Design review of a minibinder against a SirA family protein

The target is a SirA family protein from Pasteurellaceae, possibly a single domain of it: MPVLDLRRYHCPIPLLMTKDALEKLAKGHYLEIQFGNTSAVKDFEVLCKEMGYRIISCKKLTALNGQIEYEMKISN

The starting design is a minibinder of 76 residues: SAEIAFLAKAFEERAAVAPTLKTPKLQRRVVQKHADRFAEHFGLDPNDGPDRRKIESAKRMLRPLLKIILLRLAAQ

The predicted pose of the binder on its target:
Amino acid sequence: MPVLDLRRYHCPIPLLMTKDALEKLAKGHYLEIQFGNTSAVKDFEVLCKEMGYRIISCKKLTALNGQIEYEMKISN
Amino acid sequence: SAEIAFLAKAFEERAAVAPTLKTPKLQRRVVQKHADRFAEHFGLDPNDGPDRRKIESAKRMLRPLLKIILLRLAAQ
């Protein structure tokens, strides 16, 4: 399962990188994305709805520095 | 990538003028306009099968970006 670290990027770069990775992903396979407070969960929800991808899970995590981060798994 | 950077710039331009996009018809025109600019910038021929597929892929990304902009404005 490929993992895409989007924590260092601001909108719209994380969305475009996610789309690019999903287009390269074989059907029925999963992509994991990791993003922080520079991205919004809602934006990825809209992207997946519009592009026809399915969000499998989204975990809210606390990083070692105390910042809130997310791990989201998306099916192509 | 150069395609990602170009589409990111299109997103920024649309965020600046999103309040003027009041109808689905105007929204579709904007998506088509930026798809045409994408094709011109990268030297893509819309009558060539592979190039047409790249242009259609760019349109598929531009639509959810525009929707994200509009949803952000509605939430303000």

Every structure and binding effect described here is predicted by computation, and none is measured by experiment.

The first variant, L71E in the binder's third helix, is predicted to bind worse than the starting design. It exchanges a hydrophobic leucine for a negatively charged glutamate. Neither sequence can be placed reliably on the target, so contacts cannot explain the difference. The starting sequence remains the working design.

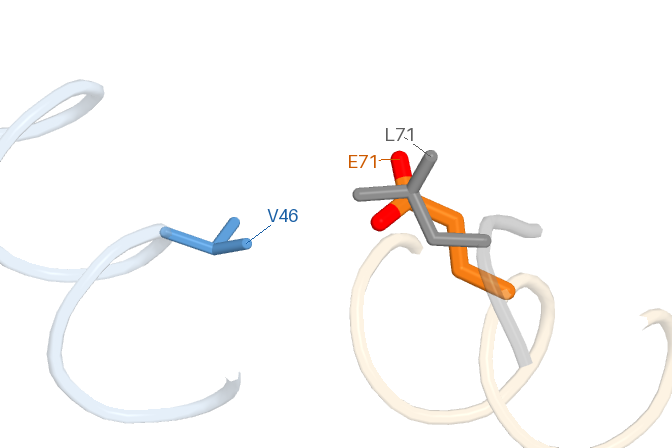
Binder mutation L71E near target V46, with the old side chain in gray, the new one in orange and target residues in blue. These views use one predicted model apiece and draw its polar contacts as dashes; the text counts only contacts that most of the models share.

R72L, one position along, is also expected to be a weaker binder. A long, positively charged side chain gives way to a shorter hydrophobic one. The charge may be useful here, but the binding mode is uncertain both before and after, so no particular lost interaction can be named. R72 is retained.

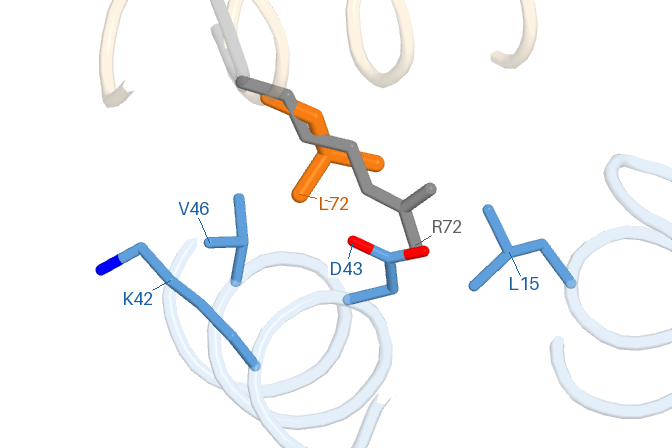
R72L with target L15, K42, D43 and V46, the old binder superimposed on the new pose.

With K33M, in the second helix, predicted binding is stronger. The binder now takes up a defined position on the target, although its M33 makes no lasting contact there. Replacing a charged lysine with a nonpolar methionine may help the binder's own helices settle together, an inference that the contacts cannot confirm. K33M becomes the working design.

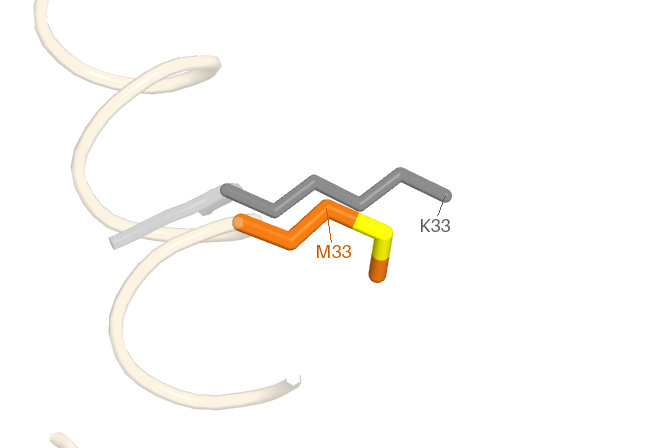
K33M on the binder, with no target residue near enough to be drawn.

Adding R63N, in the third helix, is predicted to be beneficial. Neither the arginine nor the asparagine engages the target consistently, but the neighboring binder residue P64 gains a contact with target M51. The smaller, uncharged side chain may let this stretch of helix sit more snugly against the target. The working design is now K33M/R63N.

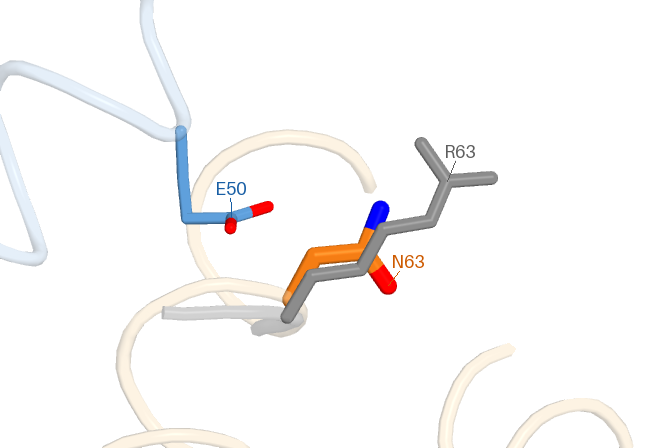
R63N on the binder, shown with target E50.

R60D, about a turn earlier in the same helix, is predicted to bind far worse than the working design. Binder R60 forms a salt bridge with target E23 and lies against target M51. Aspartate is much shorter and brings a negative charge toward that glutamate, plausibly turning attraction into repulsion. The variant has no dependable placement on the target and is dropped.

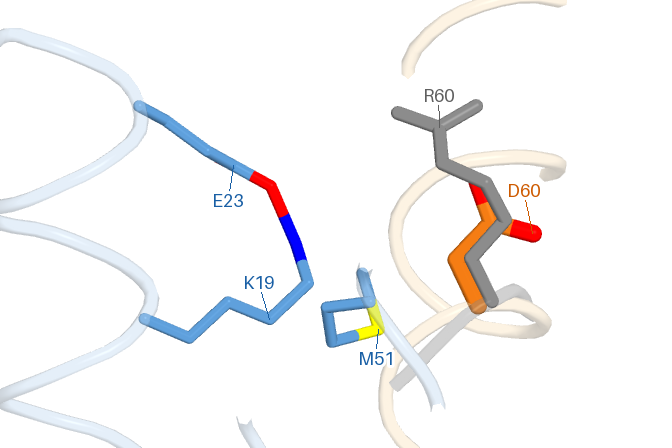
R60D on the binder, shown with target K19, E23 and M51.

F11L, in the first helix, makes predicted binding much weaker. The aromatic ring of binder F11 rests against target C11, in a loop, and the adjoining helical residue P12. With leucine, the arrangement of the complex becomes uncertain. Flat rings often stack well against proline, so this site probably needs the shape of phenylalanine as well as its hydrophobicity. F11 stays.

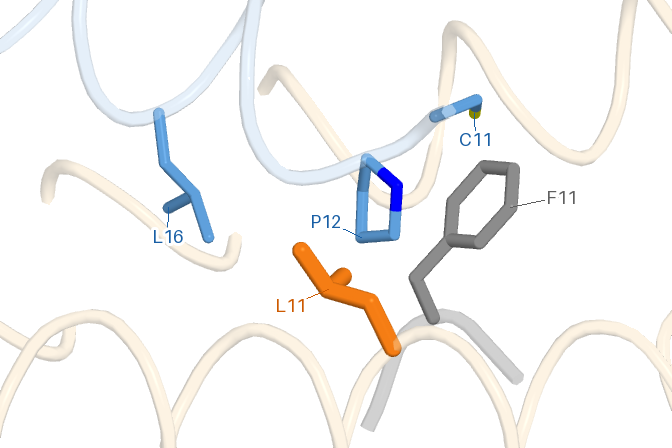
F11L on the binder, alongside target C11, P12 and L16.

R60L is expected to be a much weaker binder, and the variant has no well-defined binding mode. Leucine could in principle offer target M51 a nonpolar partner, but it cannot replace the salt bridge to target E23. Since an acidic and a hydrophobic replacement both fare badly, the reach and positive charge of arginine seem to matter. The working design keeps R60.

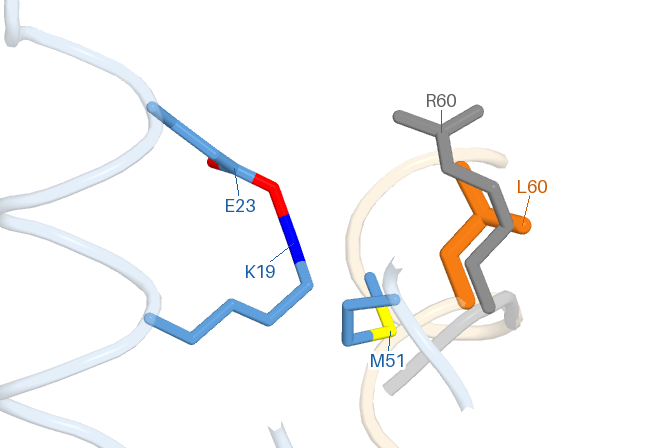
R60L on the binder, alongside target K19, E23 and M51.

I68L, in the third helix, is predicted to be strongly deleterious. Binder I68 sits against target D43 and V46, whereas the leucine variant cannot be positioned with confidence. The two side chains have the same size and differ in where they branch, which suggests that the fit here depends on shape. The mutation is not carried forward.

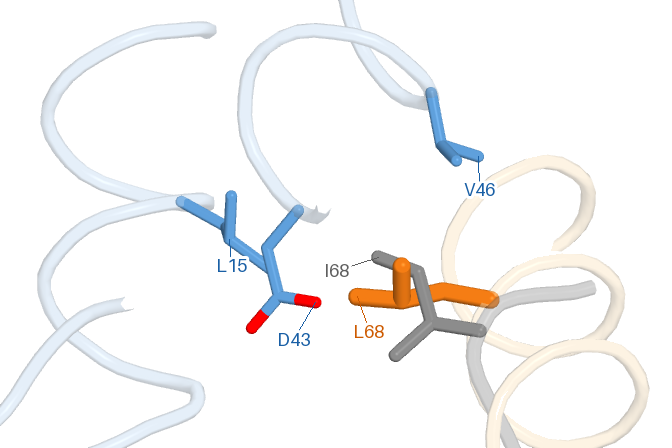
I68L on the binder, near target L15, D43 and V46.

At the same position, I68R is predicted to bind far worse too. Arginine might be imagined pairing with target D43, but no reliable complex emerges to support that idea. A long, charged side chain is probably a poor substitute for a compact one beside the nonpolar target V46. Both replacements point to a preference for isoleucine, which remains in place.

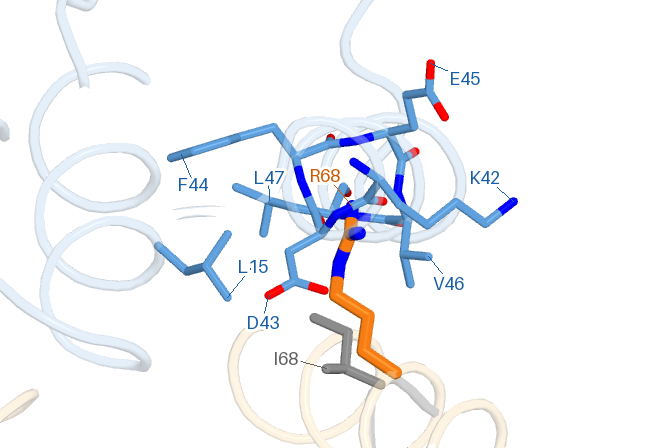
I68R overlaid on the earlier design's pose, with target residues including L15, D43, V46 and L47.

For R72Y, predicted binding is much weaker. In the working design, binder R72 makes a salt bridge with target D43. Tyrosine can donate a hydrogen bond but carries no positive charge, and the binder's position becomes unclear. Loss of the charge pair is a likely cause and is consistent with the earlier R72L result. The arginine is kept.

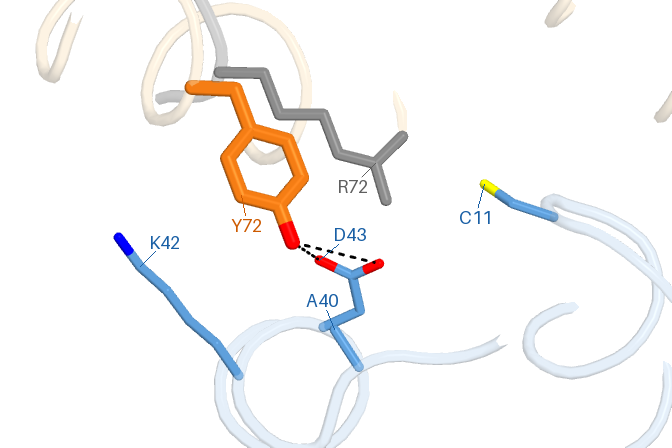
R72Y on the binder, shown with target C11, A40, K42 and D43.

M61D, also in the third helix, is expected to be a far weaker binder. Binder M61 nestles among target L15, L16, K19 and L47, a largely hydrophobic patch well suited to a flexible, nonpolar side chain. Aspartate would fill less of that space and pay a heavy cost for burying its charge. The variant lacks a settled position and is set aside.

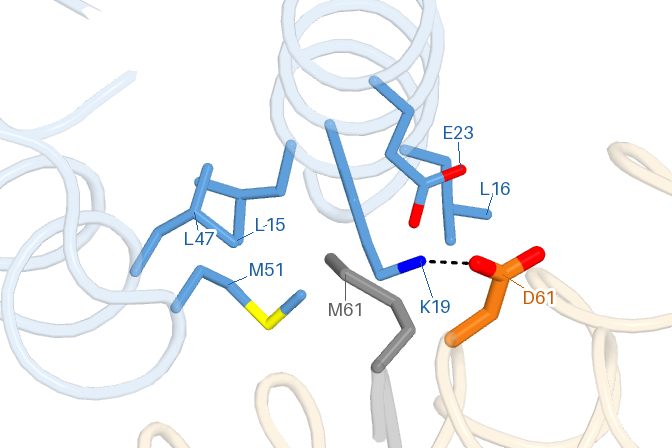
M61D on the binder, among target L15, L16, K19, E23, L47 and M51.

In the first helix, L7I is predicted to be strongly deleterious. Binder L7 makes a hydrophobic contact with target L16, while the isoleucine variant yields no trustworthy complex. Branching next to the backbone may spoil that fit or make the helix less favorable, though the contacts alone do not account for so large an effect. L7 is retained.

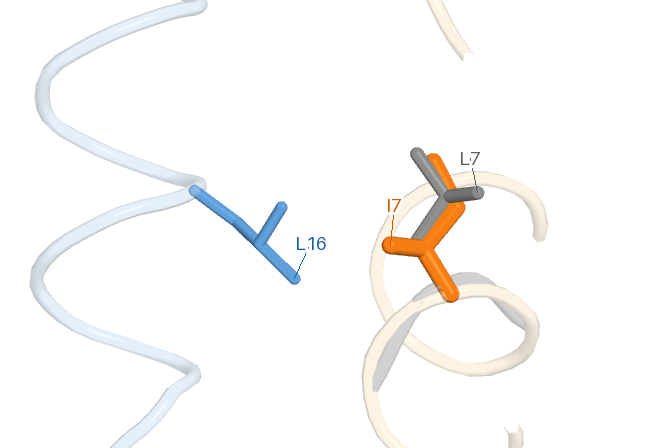
L7I on the binder, next to target L16.

K67P is predicted to bind much worse. Binder K67 lies along target V46 and E50 and forms a salt bridge with the latter, but with proline the binding mode is unresolved. Proline removes both the charge and the long side chain, and it may also distort the third helix. This variant cannot separate those effects, and the working design is unchanged.

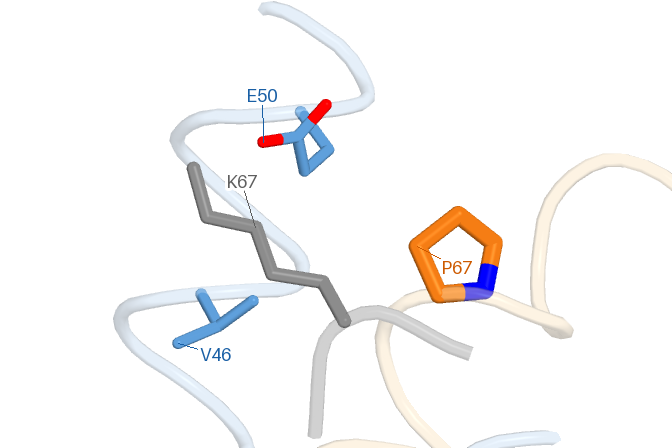
K67P on the binder, shown with target V46 and E50.

With R14M, in the first helix, predicted binding is much stronger. Neither side chain is in sustained contact with the target, so direct interactions do not explain the gain. As with K33M, a positive residue becomes methionine, which may improve the binder's internal packing or ease repulsion among its many basic residues. The working design becomes R14M/K33M/R63N.

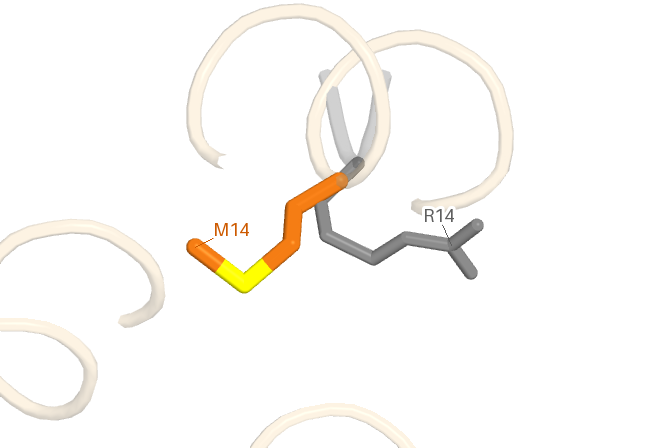
R14M on the binder, with no target residue close enough to appear.

P64I, in the third helix, is predicted to be about neutral relative to this new working design. Isoleucine touches the same target residues as proline, namely L47, E50 and M51. The site appears to accept either nonpolar side chain, without needing the backbone constraint that proline imposes. With no clear gain, P64 stays.

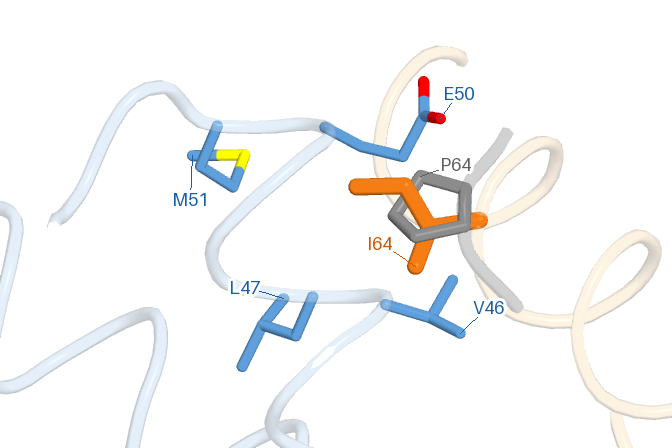
P64I on the binder, alongside target V46, L47, E50 and M51.

L71W is expected to be a weaker binder. Binder L71 only grazes target K42 and V46, while tryptophan leans more fully against K42. Elsewhere, binder L65 and I68 gain contacts with target L15, but binder I4, R60 and K67 lose theirs with target M17, M51 and V46, respectively. The bulky ring seems to shift the binder at a net cost, and it is not adopted.

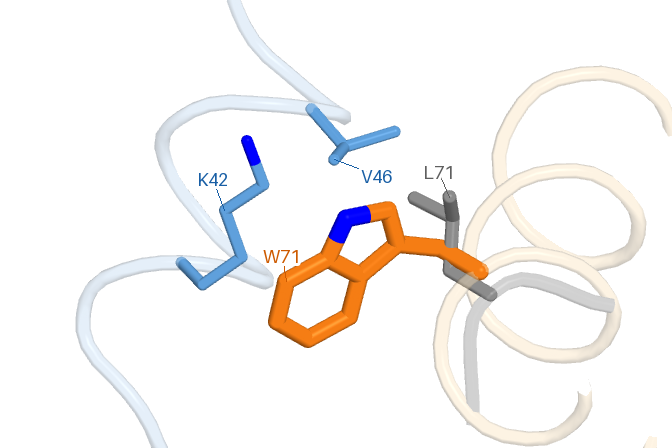
L71W on the binder, near target K42 and V46.

L7Y is predicted to bind worse. Tyrosine still meets target L16, as leucine does, but binder I4 parts from target M17, binder A8 parts from target P12, and binder S57 loses its hydrogen bond to target K19. The larger ring may prop the first helix away from the surface. Together with L7I, this suggests a space that fits leucine closely, and L7 remains.

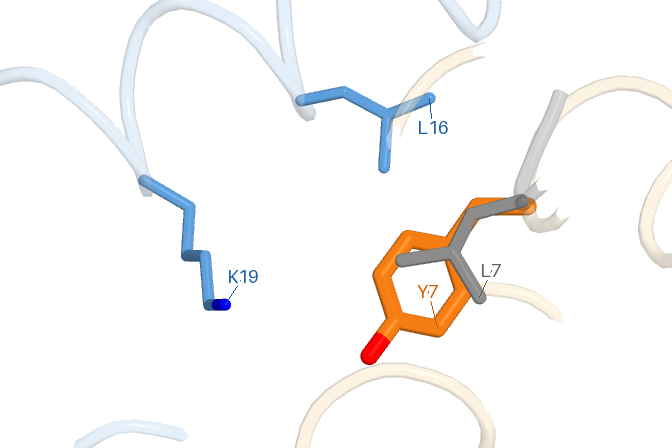
L7Y on the binder, shown with target L16 and K19.

The best design overall is R14M/K33M/R63N, which has a confidently modelled interface and is predicted to bind far better than the start. Its sequence is: SAEIAFLAKAFEEMAAVAPTLKTPKLQRRVVQMHADRFAEHFGLDPNDGPDRRKIESAKRMLNPLLKIILLRLAAQ

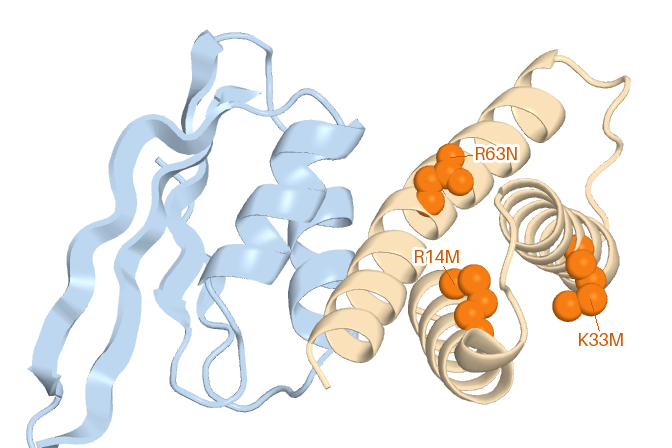
The whole final complex, with the target in pale blue, the binder in pale orange and the side chains changed by R14M/K33M/R63N as orange spheres.

The predictions favor a binder that covers this target's hydrophobic surface with two closely fitting helices. On the binder's first helix, I4 meets target L16 and M17, L7 meets target L16, A8 meets target P12, and F11 covers target C11 and P12. Leucine is preferred at position 7 and the aromatic ring at 11, while positions 4 and 8 are untested. On the third helix, the favored residues are methionine at 61 against target L15, L16, K19 and L47, proline or isoleucine at 64 against target L47, E50 and M51, and isoleucine at 68 against target D43 and V46.

Around that surface, the predictions favor long, positive side chains facing the target's acidic residues. Binder K67 pairs with target E50, and binder R72 with target D43. Binder R60 is also worth keeping, although its earlier salt bridge to target E23 is not seen in the final design, where it rests against target M51 and binder S57 forms hydrogen bonds with target K19 and E23.

The changes that the predictions disfavor are removing those positive charges, placing a charge at binder position 61 or 68, introducing proline at 67, and using tyrosine at 7 or glutamate or tryptophan at 71. Even exchanges between leucine and isoleucine are costly at 7 and 68. All the predicted gains come from residues that make no lasting contact with the target, so the favored approach is to preserve the contact residues, keep binder M14, M33 and N63, and explore the positions that may support the binding face.